Biochemist: The target is 3-hydroxyisobutyrate dehydrogenase from leotiomyceta.

Target sequence: MLGLSEAMLLGKRLGVDPQVLADIINNSTGRCWSSEINHPVPGVKARDSSPPAHRNYEGGFVTKLAHKDLALAVSAAKEANVPLAVARCVEETYRPLAKSKEFGDRDFSVIYEALDSLGFTGQSSKL

Starting minibinder: SRRDEAIRRLRELKRRVEPGARNDRFINAYLDFLEGPDFTPEMENTIGFLLALQFIASLEARLAAAQ

Co-folded model of the target and the binder:
Amino acid sequence: MLGLSEAMLLGKRLGVDPQVLADIINNSTGRCWSSEINHPVPGVKARDSSPPAHRNYEGGFVTKLAHKDLALAVSAAKEANVPLAVARCVEETYRPLAKSKEFGDRDFSVIYEALDSLGFTGQSSKL
Amino acid sequence: SRRDEAIRRLRELKRRVEPGARNDRFINAYLDFLEGPDFTPEMENTIGFLLALQFIASLEARLAAAQ
């Protein structure tokens, strides 16, 4: 989910049509359950899916539960002496959303909106 | 602390944004995180804290440009 959200945001900021990028990812090695079924970008069509991002991230796999699973995986890896580069970063990135009273109960694809909230372009007109 | 300074900056930003708008909702999300009872000093060295700082800096710059 996080990697897909980063890729989609990067494409948006470089002027790539989000639908075109989503179609490319779904026809390439970047295809995953998130990109086909639970796409994080509002309005992006993938397969016959109606993902939570089309309904204000309501319904689906809530962020606080997704973070709970990430935290368990990080703990298990520490115990098993498995080094985590990606999963540790993903767990840390989700922490503010998991602790949020509002976003903790939204689908974990809401991470896209958190990343997008950092942008300048086009947002100065909608402060 | 860096946490306390981040909270101060978020509270200042909250007075300058439209209540209920996207920026206000993310201010609230980062305040929930930073003011949470389980926040530890080591969390200042996490990507979650870095994102809070990046959001703060970005919103400050956007508000300054809108004047």

Structural biologist: The structures and outcomes here are all computed predictions, not assay measurements.

Biochemist: What does the binder mutation F26G do?

Structural biologist: It is predicted to diminish binding sharply. F26, in the binder's second helix, nestles against target F103, E113, A114 and S117. Glycine probably leaves that space empty, and no reliable complex emerges. The starting design remains the template, our best so far.

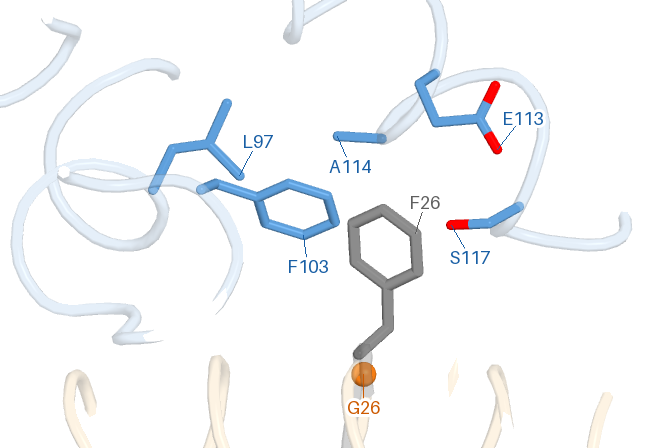
F26G, with the old side chain gray, the new residue orange, and target L97, F103, E113, A114 and S117 blue. The close-ups each come from a single predicted structure, whose polar contacts are dashed; a bond that most other predictions lack is treated as absent in the text.

Biochemist: And F26E?

Structural biologist: Predicted binding again falls steeply, with no dependable placement. Glutamate presumably suffers from bringing a negative charge into a partly nonpolar site beside target E113.

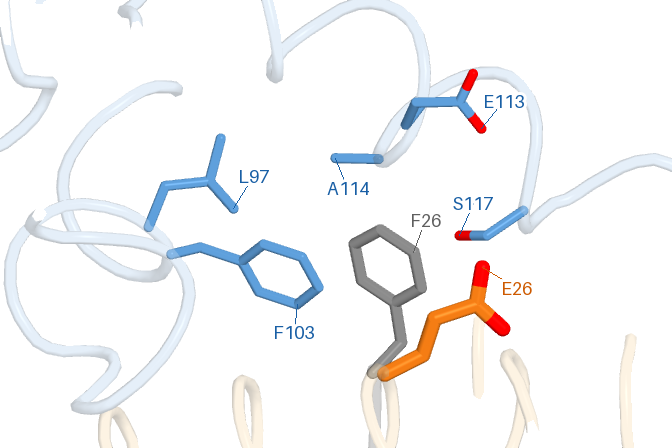
F26E overlaid on the template's pose, with target F103, E113, A114 and S117.

Biochemist: What about F33I, further along that helix?

Structural biologist: Binding is predicted to diminish greatly. F33 lies against target R95, P96 and K99, while the variant has no trustworthy docking. Isoleucine is also hydrophobic, so the flat ring's shape may matter.

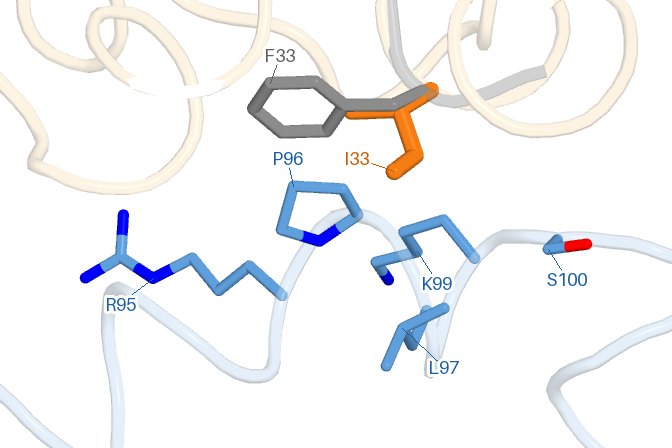
F33I overlaid on the template's pose, with target R95, P96 and K99.

Biochemist: How does F33G fare?

Structural biologist: It too strongly diminishes predicted binding and leaves the arrangement uncertain. Glycine offers nothing to replace the ring covering target P96, a likely cause.

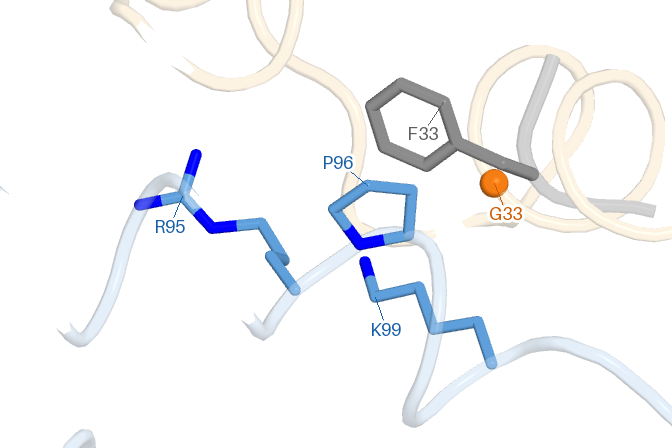
F33G beside target R95, P96 and K99.

Biochemist: What happens with F26N+R62I?

Structural biologist: A large loss of binding is predicted, without a credible complex. Besides the F26 ring, this removes R62 in the binder's fourth helix, which hydrogen-bonds to the target's S117 backbone and touches its F120. Their shares can't be separated.

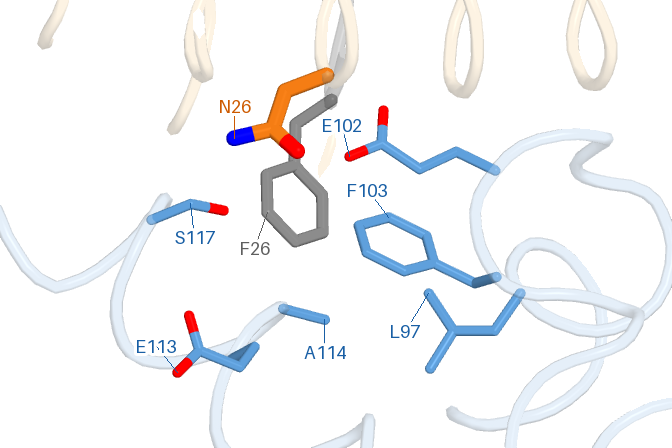
F26N among target F103, E113, A114 and S117.

Biochemist: And Y30F?

Structural biologist: It is predicted to diminish binding severely. Y30, in the second helix, rests on target P96, and without its hydroxyl the binder's placement becomes uncertain. That hydroxyl has no evident target partner, so the contacts don't explain this.

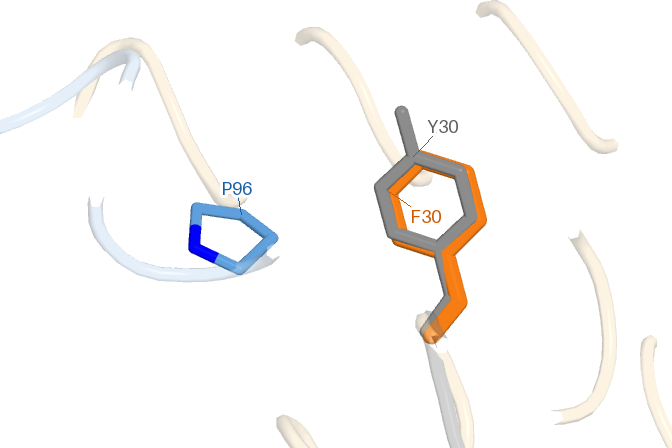
Y30F overlaid on the template's pose, with target P96.

Biochemist: What does F55Q do?

Structural biologist: Modelled binding drops sharply. F55, in the fourth helix, leans on target S117 and L118. Polar glutamine probably covers that patch poorly, though the complex is too uncertain to show it.

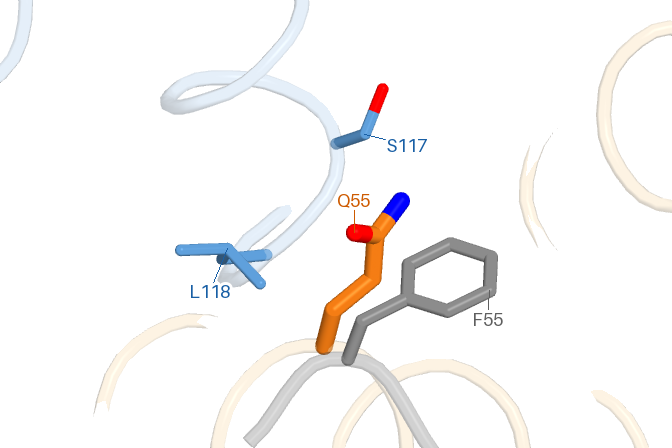
F55Q beside target S117 and L118.

Biochemist: How about G36A?

Structural biologist: This is predicted to boost binding and joins the template. The loop glycine has no consistent target contact; alanine just grazes target K99, while binder R62 gains contact with target G119 and T121. Alanine may help by restricting the loop's flexibility.

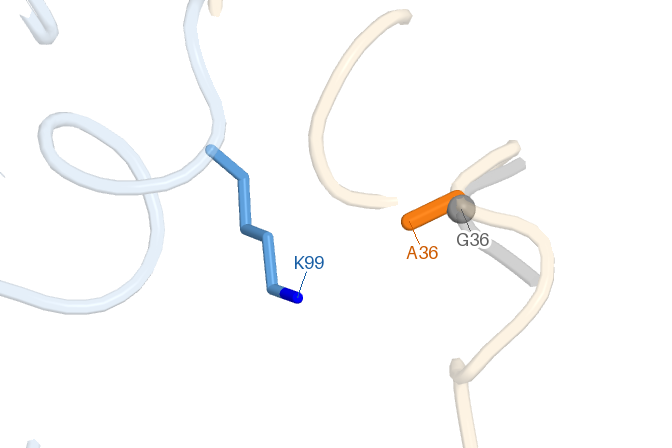
G36A near target K99.

Biochemist: And F33E+F55G?

Structural biologist: The pair greatly diminishes predicted binding, giving no reliable docking. The rings facing target P96 and L118 both disappear. Either loss could plausibly suffice, given the single mutations at these positions.

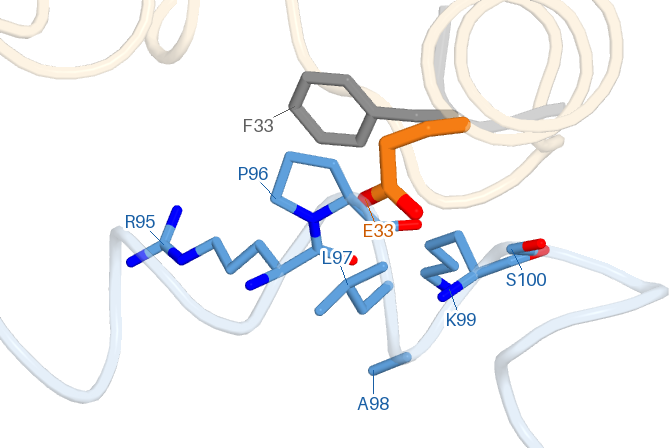
F33E overlaid on the template's pose, with target R95, P96 and K99.

Biochemist: What comes of D32A+R62N?

Structural biologist: Binding is expected to diminish greatly. D32, in the second helix, contacts target S100 and K101 and hydrogen-bonds to the K101 backbone; alanine merely brushes target K99. R62N trades hydrogen bonds to the target's S117 and L118 backbone for bonding to G119, and binder S58 likewise shifts from L118 to G119. Either mutation could be responsible.

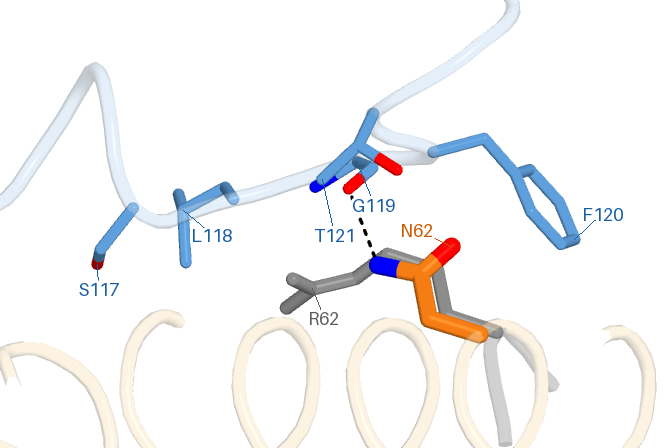
R62N beside target S117, L118, G119, F120 and T121.

Biochemist: And F26L+M43W?

Structural biologist: Together they are predicted to diminish binding. Leucine keeps target F103 and S117 but loses E113 and A114. In the third helix, M43 only skims target R95, whereas tryptophan settles against R95 and K99. Binder R22, R25 and I47 also lose packing, so the losses seem to outweigh the added contact.

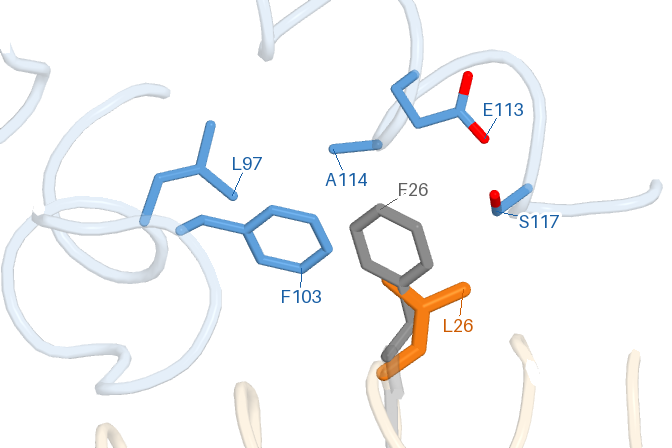
F26L among target F103, E113, A114 and S117.

Biochemist: What does T46S change?

Structural biologist: Predicted binding is about the same, so the template keeps threonine. Either residue in this binder loop touches target E92, suggesting that threonine's methyl contributes little.

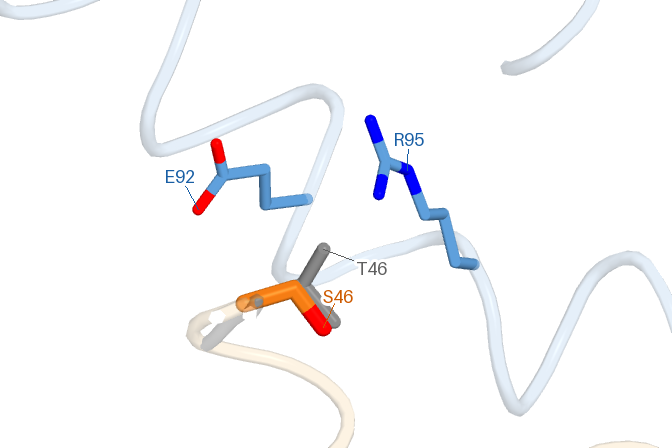
T46S near target E92 and R95.

Biochemist: How does D32L fare?

Structural biologist: It is predicted to diminish binding steeply. Leucine still meets target S100 but loses K101, including the backbone hydrogen bond, which its side chain cannot form. Target K99 also exchanges contact with binder F33 for A36, and binder R62 loses its bond to target L118. Position 32 seems to need polarity.

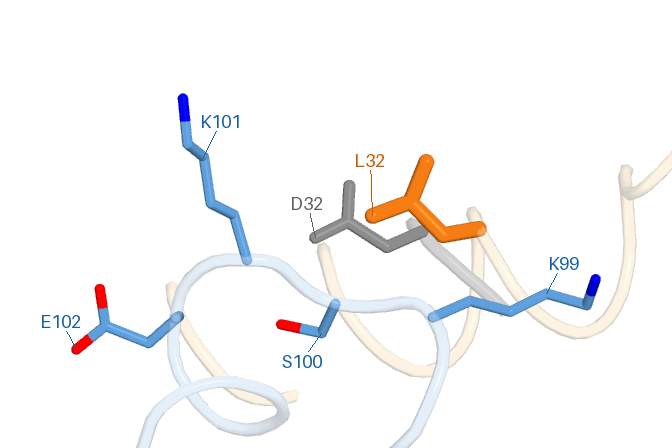
D32L beside target K99, S100, K101 and E102.

Biochemist: And F26W?

Structural biologist: Modelled binding is essentially unchanged, and F26 stays. Tryptophan keeps phenylalanine's partners and also reaches target L97, while binder R22 loses its hydrogen bond to the target's E113 backbone. The site apparently accepts either aromatic ring.

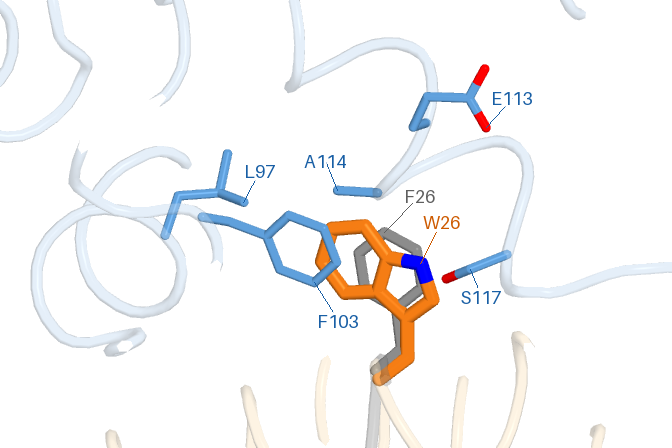
F26W among target L97, F103, E113, A114 and S117.

Biochemist: What about F55I?

Structural biologist: The prediction is greatly diminished binding, with no settled placement. Considering glutamine's result too, the patch at target S117 and L118 may need phenylalanine's reach and flat face as well as its hydrophobicity.

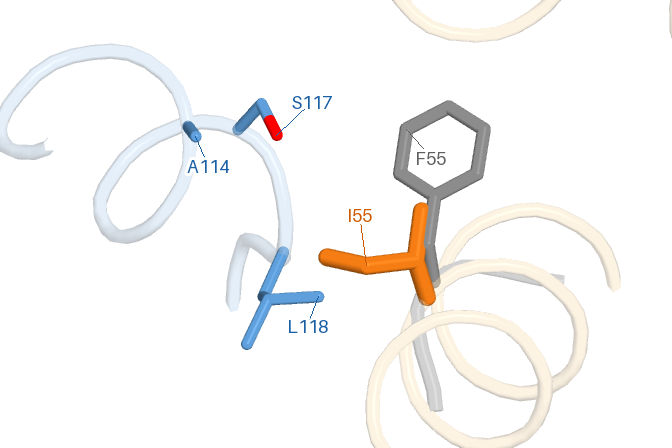
F55I overlaid on the template's pose, with target A114, S117 and L118.

Biochemist: What does the L50Q+L53Q trial show?

Structural biologist: The pair is predicted to boost binding, and both enter the template. Neither fourth-helix position consistently touches the target before or after, and binder R62 loses contact with target T121, so contacts don't explain the gain. Glutamine may simply suit solvent-facing positions better.

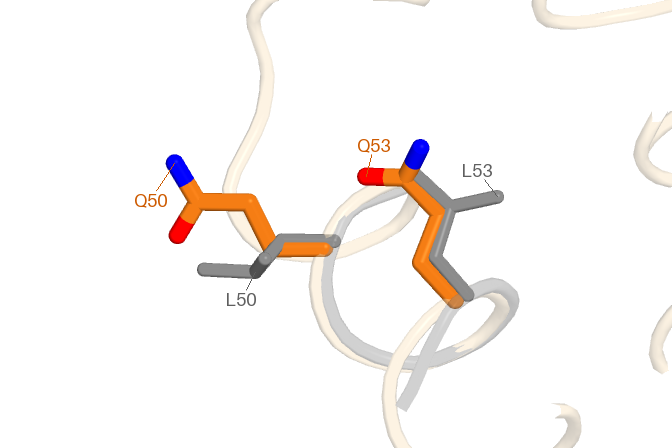
L50Q+L53Q, with no target residue near enough to draw.

Biochemist: And I47T?

Structural biologist: It boosts predicted binding and is kept. I47, at the start of the fourth helix, sits against target C89 and T93, its backbone hydrogen-bonding to target E92. Threonine retains the C89 contact and E92 bond, adding hydrogen bonds to the C89 and T93 backbone and the T93 side chain. These probably outweigh binder L51's lost contact with T93.

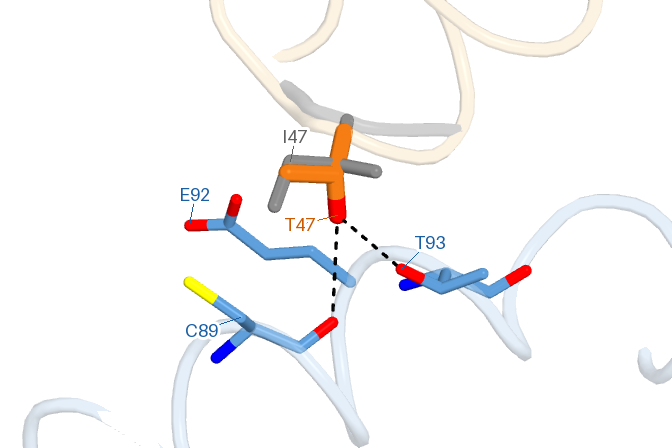
I47T beside target C89, E92 and T93.

Biochemist: Which variant ranks best overall?

Structural biologist: G36A+I47T+L50Q+L53Q, predicted to bind far better than the start, with a confidently modelled interface.

Its sequence is: SRRDEAIRRLRELKRRVEPGARNDRFINAYLDFLEAPDFTPEMENTTGFQLAQQFIASLEARLAAAQ

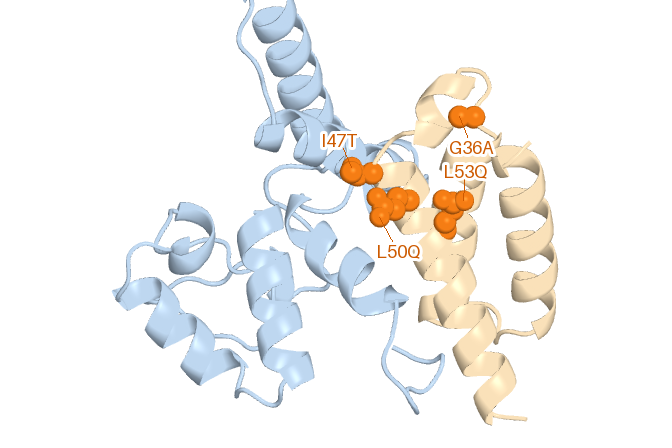
The whole final complex, with the target pale blue, the binder pale orange and side chains differing from the start as orange spheres.

Biochemist: What does this target want from a binder?

Structural biologist: The predictions favor an aromatic framework: phenylalanine or tryptophan at binder position 26 against target F103 and A114, Y30 and F33 over target P96, and F55 at target S117.

Around it they favor polar partners, notably D32 for the target's K101 backbone and threonine at 47 for target C89 and T93. Binder R22, R25 and D38 form modelled salt bridges with target E113/D116, E102 and K99 respectively, and R62 bonds to the target's backbone, though no trial isolates these. Alanine at 36 and the glutamine pair at 50 and 53 are preferred, while 46 takes serine or threonine.

They argue against replacing the aromatic rings, even with aliphatic side chains, removing Y30's hydroxyl, or making position 32 hydrophobic.